Q: What is the target?

A: It is a protein containing an antitoxin Xre/MbcA/ParS-like toxin-binding domain, and the sequence used may cover only part of it. The site is a group of helices and an adjoining loop, with hydrophobic and charged residues side by side.

Q: The binder is an antibody Fv, numbered sequentially along each chain, and these are the sequences.

Target: MKPSPFSTVPEMDALEFGYGPSFNARKVAEWMELDKKEVSRISAVAPASVRYDDHIPRAVRDRLEEIGSIANLVAQVFNGDVGKTALWFRASNPMLGDVSPRDMVRLGRHEKLRKSIRSAMASKVQLQTAP

Starting binder: VH: EVQLQQSGPELVKPGASVKVSCKASGYIFTGYTIYWVKQSHGKSLEWIGYINPDDGETSYNQKFKGKATLTVDKSSSTAFMHLNSLTSEDSAVYYCARTELFGLGAAQYWGQGTSVTVSS VL: DIVLTQSPASLAVSLGQRATISCKASQSYNYDGANLQNWYQQKPGQPPKLLIYAASYRASAIPARFSGSGSGTDFTLNIHPVQEEDAATYYCQQTYNTPVTFGGGTKLEIK

A model of the two together, with the target as the first chain:
Amino acid sequence: MKPSPFSTVPEMDALEFGYGPSFNARKVAEWMELDKKEVSRISAVAPASVRYDDHIPRAVRDRLEEIGSIANLVAQVFNGDVGKTALWFRASNPMLGDVSPRDMVRLGRHEKLRKSIRSAMASKVQLQTAP
Amino acid sequence: EVQLQQSGPELVKPGASVKVSCKASGYIFTGYTIYWVKQSHGKSLEWIGYINPDDGETSYNQKFKGKATLTVDKSSSTAFMHLNSLTSEDSAVYYCARTELFGLGAAQYWGQGTSVTVSS
Amino acid sequence: DIVLTQSPASLAVSLGQRATISCKASQSYNYDGANLQNWYQQKPGQPPKLLIYAASYRASAIPARFSGSGSGTDFTLNIHPVQEEDAATYYCQQTYNTPVTFGGGTKLEIK
């Protein structure tokens, strides 16, 4: 008996990617700075098939929804602080072997990234900021 | 309460080896990376490397490759740093510190330090 | 490697005044407005204590008299008003690139 494929989902859309019919796949790709070649690779579709309009391939939409969910979960950890969230994705991270979380996404390792996030949340990670 | 308890002082001869321990408590050991820092007397801090206790992956400062080896024992929640072929240049206080996935590279929690003295 | 140069190497400041400590990086690591520069305080016989991370964010339980600022290559730690317990050595650190590097330290004394 397992929860959804993302056992921890964000409670809020702090990065304003949208939900369901209003989900903005282009915004996720732009926020994560993924070019079409990278989206093609991580979604396993031909580069010419990458598009973000009403004809978006399901594989592209599903992958960008997963990535957007991961990003919103991190934003939730930072209490909706978009700046800290963006910084976190770009910086080398010792818990990830000195690879940035964004580079993990670019390498198609978003599930490993999500597992690391889940593990850190389960251990009651405290961000060391003044409220 | 998060704590990192390091092993006691070491007085060793040149050419010997030493193994410094860093026992973690108060948190889930495999959820955080441990890094190690060298501080020679009266000098600044030098980063030695990281170890991820979950999978044993390491990252080393090139300066310390071949000198330091980082390992963990999950069952005892303990990280280890092995220093080989010691010289007087290795005399220092060595710290372990916990890095956090969301800490932006900063280390909030540090061990108390282990003094290693290499005397000829 | 990113070299961090702190200045001054030491300073003496009267109680209640401002201490200003500079950290200059050998190359910019300001990534899209983000700065992975941290500040630590260290007293004799103690491990470093995190004060400021990501250039300007105070660590938990750090008093507001400690503040960090800067971007690009130039970073500053300010302590105002300086108190007796602030006598210590202060180190800047960058964690943007490996190897992680520290500045040479700045010793603060209270006049």

How are mutations judged?

A: Structures and outcomes alike come from a model's prediction of the interface, with nothing measured. Each design is built on and compared with the best so far, called the template.

Q: What does heavy Ile28Thr do?

A: It is predicted to bind worse. In CDR-H1, Ile28 rests against target Ser123. The smaller, more polar threonine may cover that spot less well, but the model cannot place this design reliably.

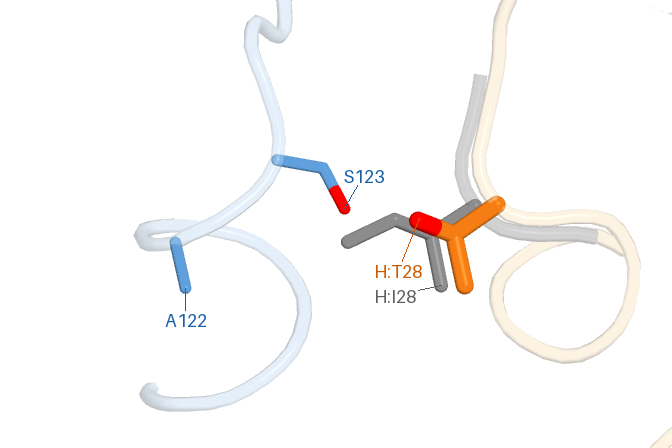
Heavy Ile28Thr near target Ala122 and Ser123, with the old side chain gray, the new one orange and target residues blue. Only one of the repeated predictions is pictured each time, with dashes for its possible hydrogen bonds; the discussion ignores those that don't recur across predictions.

Q: And heavy Thr33Val + Thr99Gly?

A: Computed binding goes down. Thr33 in CDR-H1 touches target Met95, and Thr99 in CDR-H3 touches target Pro94. The new arrangement is uncertain. Glycine removes a side chain and loosens the backbone, a plausible cost, though either mutation could be responsible.

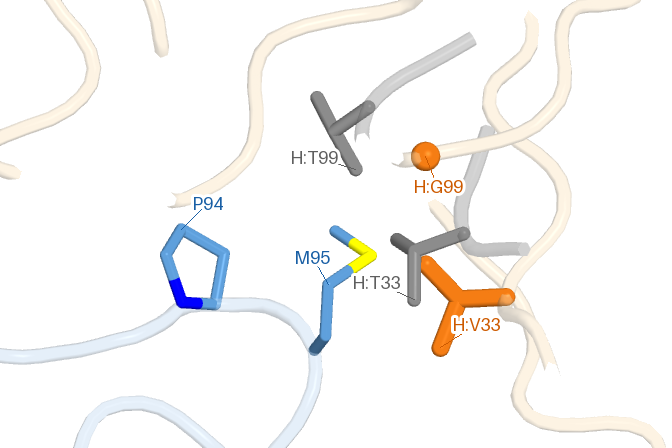
Heavy Thr33Val + Thr99Gly beside target Pro94 and Met95.

Q: What about heavy Thr99Ile + Leu101Phe?

A: The prediction is essentially unchanged, so the template stays. Ile99 still meets target Pro94. Like the leucine, Phe101 makes backbone hydrogen bonds with target Trp88 and Asn93 and nestles among Trp88, Met95, Leu96, Ser116, Ile117 and Ala120. Heavy Phe102 trades target Ile117 for Met121, while heavy Thr33 and Ser59 lose their contacts. The added bulk seems tolerated without being useful.

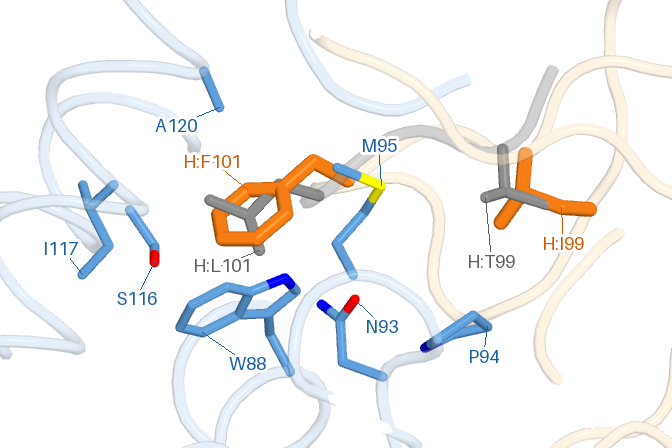
Heavy Thr99Ile + Leu101Phe among target Trp88, Pro94, Met95 and Ile117.

Q: How does light Tyr53Arg + Arg58Lys fare?

A: It is predicted to destabilize the complex severely. Framework Tyr53 hydrogen-bonds to target Lys84, whereas Arg58 in CDR-L2 has no consistent partner. No dependable structure emerges, but a positive arginine beside that lysine is the likelier problem.

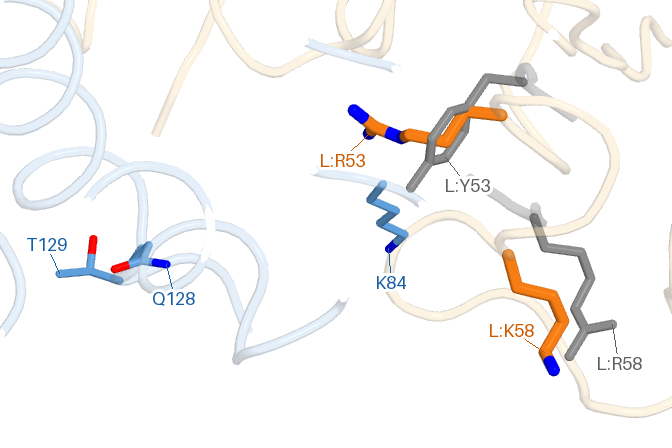
Light Tyr53Arg + Arg58Lys with target Lys84, Gln128 and Thr129.

Q: What happens with heavy Tyr32Phe + Leu101Pro?

A: The modelled interaction gets much weaker, and the binder's placement becomes uncertain. Tyr32, which lies against target Ser123, loses only a hydroxyl. Proline at 101 lacks a backbone NH and leucine's reach, so it could disrupt both the hydrogen bonding and the packing around target Trp88. That makes it the stronger suspect.

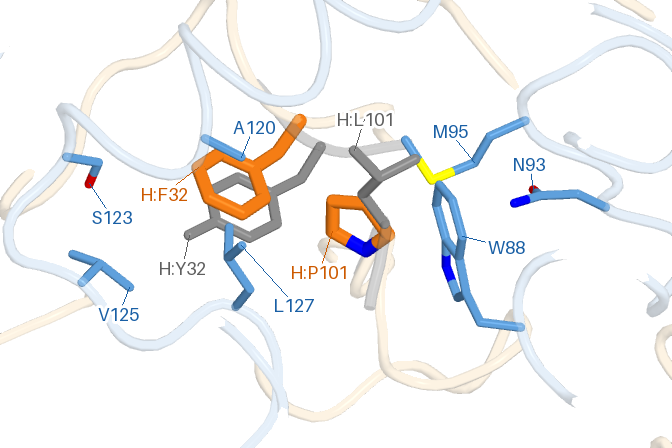
Heavy Tyr32Phe + Leu101Pro near target Trp88, Asn93, Met95 and Ser123.

Q: And heavy Leu104Ala + Tyr109Lys?

A: This is a large predicted loss, with no trustworthy structure. In CDR-H3, Leu104 covers target Leu87 and Trp88, which alanine is probably too short to do. Tyr109 has no regular target contact, but replacing it could disturb the loop.

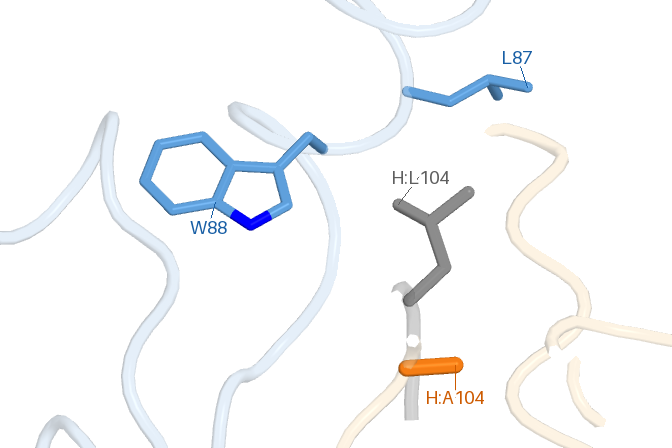
Heavy Leu104Ala beside target Leu87 and Trp88.

Q: What does light Tyr57Lys do?

A: Computed binding drops sharply. The CDR-L2 tyrosine lies against target Lys84. Swapping its ring for another positive charge suggests repulsion, although the model settles on no clear arrangement.

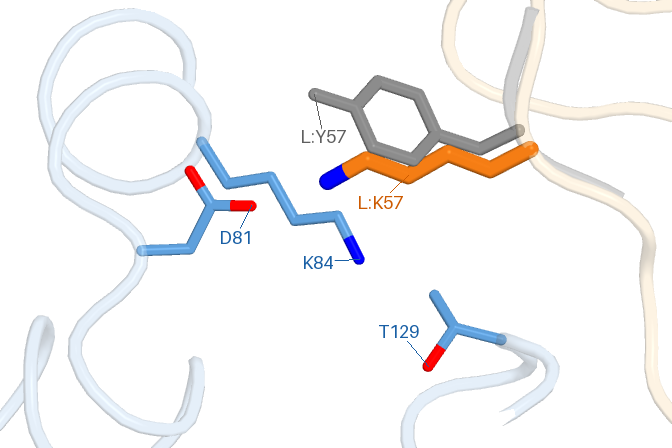
Light Tyr57Lys, laid onto the earlier design's pose, near target Asp81, Lys84 and Thr129.

Q: What about heavy Leu104Trp + light Asp32Ile?

A: It is predicted to bind far worse. Tryptophan may be too bulky for leucine's place by target Leu87 and Trp88. In CDR-L1, isoleucine cannot keep Asp32's salt bridge to target Arg90, though it removes a like charge near target Glu33. Without a reliable structure, the cause stays open.

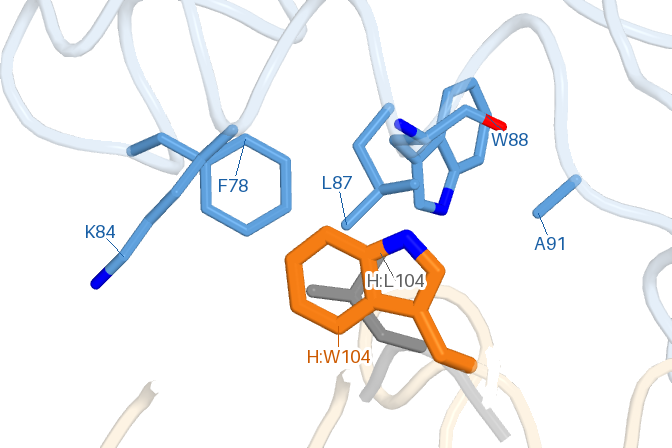
Heavy Leu104Trp near target Phe78, Lys84, Leu87 and Trp88.

Q: How does heavy Glu57Arg + Leu104Phe fare?

A: The modelled interaction gets much stronger, and this becomes the template. Phe104 keeps target Leu87 and Trp88 and also reaches Phe78 and Lys84, suggesting that its ring fills the hollow better. In CDR-H2, Glu57 only grazes target Gly97, whereas Arg57 sits against it and hydrogen-bonds to the backbone of Pro94.

Heavy Tyr50 replaces heavy Ser59 in hydrogen-bonding to target Asp98. Light Asp32 gains a backbone hydrogen bond with target Arg90 and a salt bridge to Arg102, while light Tyr31 and Leu36 each give up some packing. Neither mutation can be credited alone.

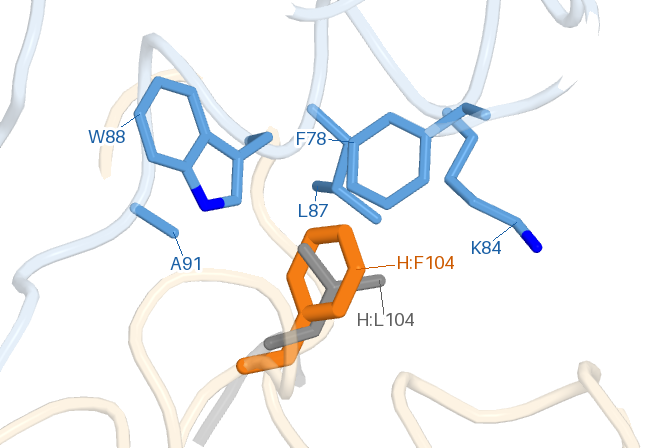
Heavy Leu104Phe among target Phe78, Lys84, Leu87 and Trp88.

Q: And light Tyr96Ser?

A: It gives a predicted gain and is carried forward. In this template the CDR-L3 tyrosine only brushes target Ser92, and so does the serine. The contacts do not explain the improvement.

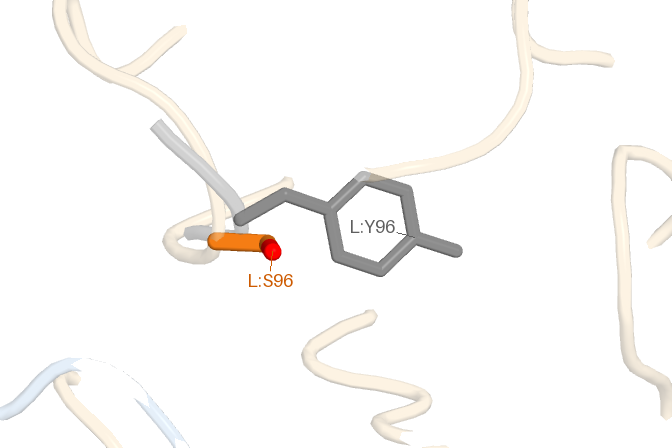
Light Tyr96Ser, with no target residue close enough to draw.

Q: What does heavy Tyr50Phe + light Tyr31Phe do?

A: Computed binding holds about level, and the template is kept. Heavy Phe50 retains target Pro94 but loses Asp98, having no hydroxyl to bond with it. Light residue 31 comes away from target Ser92. New contacts may compensate: heavy Thr33 with target Met95, a salt bridge from heavy Glu100 to target Lys124, and a backbone hydrogen bond between light Ser96 and target Ser92.

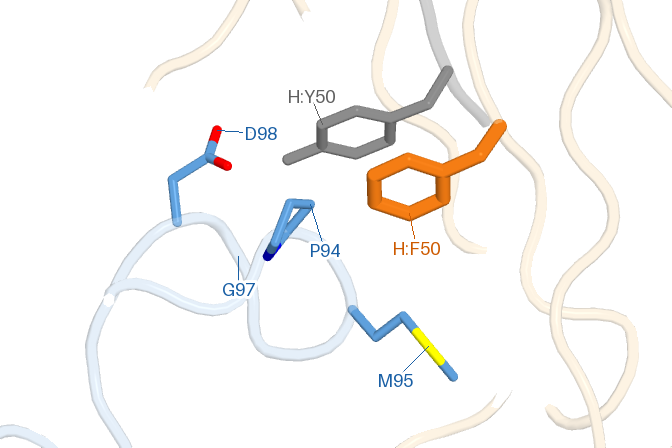
Heavy Tyr50Phe near target Pro94, Met95, Gly97 and Asp98.

Q: What about heavy Thr33Val + Thr99Ile?

A: The pair is predicted to stabilize the complex and joins the template. Both threonines are only marginally in contact here. Val33 settles against target Met95, Ile99 skims Pro94 and Met95, and light Ala34 picks up target Arg90. Nonpolar side chains plausibly suit this nonpolar stretch of loop. On the starting template, however, Val33 accompanies a predicted loss with Gly99, and Ile99 no change with Phe101, so context appears to matter.

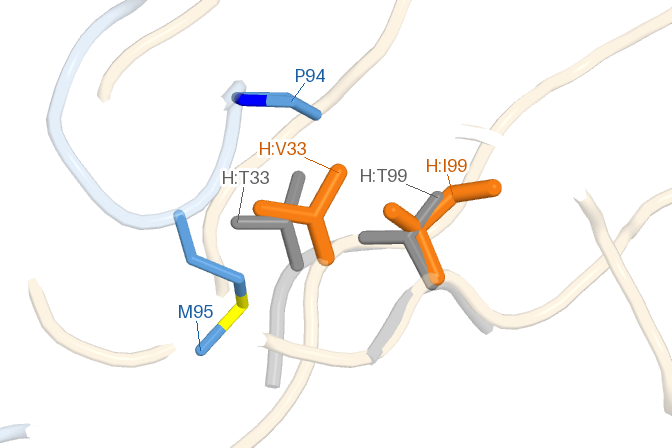
Heavy Thr33Val + Thr99Ile beside target Pro94 and Met95.

Q: What happens with heavy Phe104Gln + light Tyr31Leu?

A: The predicted loss is large. The binder shifts, and Gln104 keeps only target Trp88, giving up Phe78, Lys84 and Leu87. Light residue 31 moves from target Ser92 to Leu87, Arg90 and Ala91. Light Ala34 loses its packing and light Tyr53 its bond to target Lys84, and new contacts, including a salt bridge from heavy Arg57 to target Asp98, do not compensate. A polar amide probably suits this hydrophobic hollow poorly, though the leucine may contribute.

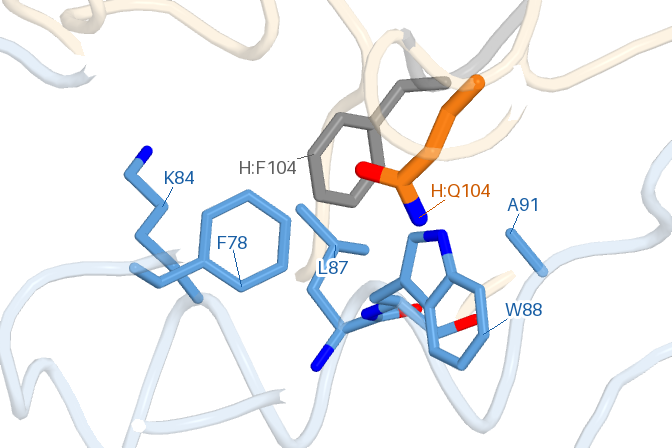
Heavy Phe104Gln among target Phe78, Lys84, Leu87 and Trp88.

Q: And light Ala54Arg?

A: The modelled interaction weakens. The CDR-L2 alanine scarcely reaches target Leu87, while arginine lies against it. Heavy Ile99 closes on target Pro94, but light Ala34 loses target Arg90. A long, charged side chain may be unwelcome against leucine despite the added contact.

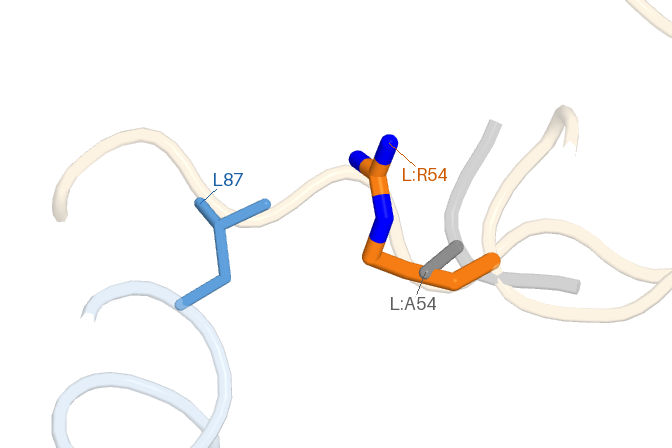
Light Ala54Arg beside target Leu87.

Q: What does light Tyr57Asp do?

A: Predicted binding barely changes, so the template stands. Aspartate replaces the ring's packing with a salt bridge to target Lys84, while light Tyr53 loses its hydrogen bond to that lysine and light Ala34 leaves target Arg90. Set beside Tyr57Lys, this suggests that the ring is replaceable but positive charge is costly.

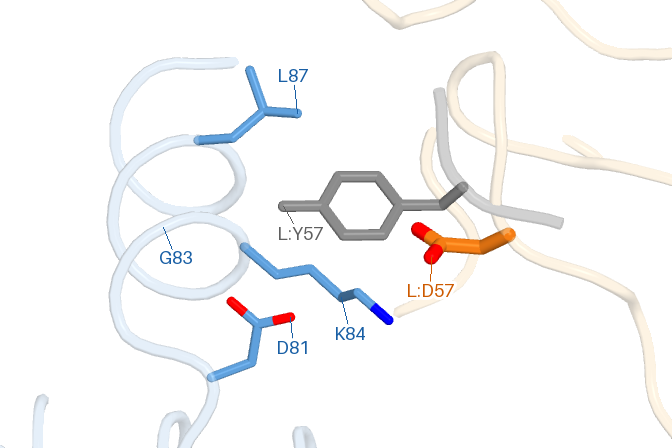
Light Tyr57Asp near target Asp81, Gly83, Lys84 and Leu87.

Q: Which design is best overall?

A: It carries heavy Thr33Val + Glu57Arg + Thr99Ile + Leu104Phe and light Tyr96Ser. It is predicted to bind far better than the start, with a confidently modelled interface.

Its sequence: VH: EVQLQQSGPELVKPGASVKVSCKASGYIFTGYVIYWVKQSHGKSLEWIGYINPDDGRTSYNQKFKGKATLTVDKSSSTAFMHLNSLTSEDSAVYYCARIELFGFGAAQYWGQGTSVTVSS VL: DIVLTQSPASLAVSLGQRATISCKASQSYNYDGANLQNWYQQKPGQPPKLLIYAASYRASAIPARFSGSGSGTDFTLNIHPVQEEDAATYYCQQTSNTPVTFGGGTKLEIK

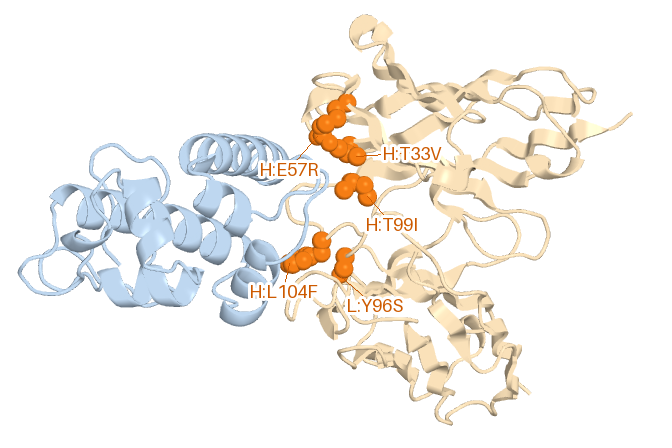
The final complex, with the target pale blue, the binder pale orange and side chains that differ from the start as orange spheres.

Q: What does this target want from a binder?

A: The predictions favor a hydrophobic CDR-H3 around target Trp88. That means leucine, or perhaps phenylalanine, at heavy 101 with its backbone free to hydrogen-bond; heavy Phe102, never varied, against target Val74, Val77 and Phe78; and phenylalanine at heavy 104.

Along target Pro94 to Asp98, they favor nonpolar heavy Val33 and Ile99, an aromatic ring at heavy 50, and heavy Arg57 bonding to the backbone. On the light chain, they favor Tyr53 and either tyrosine or aspartate at 57 facing target Lys84, Asp32 by target Arg90, and serine over tyrosine at 96.

They disfavor positive residues at light 53, 54 and 57, threonine at heavy 28, glycine at heavy 99, proline at heavy 101, and tiny, polar or oversized residues at heavy 104. Many of these preferences rest on paired mutations and remain inferences.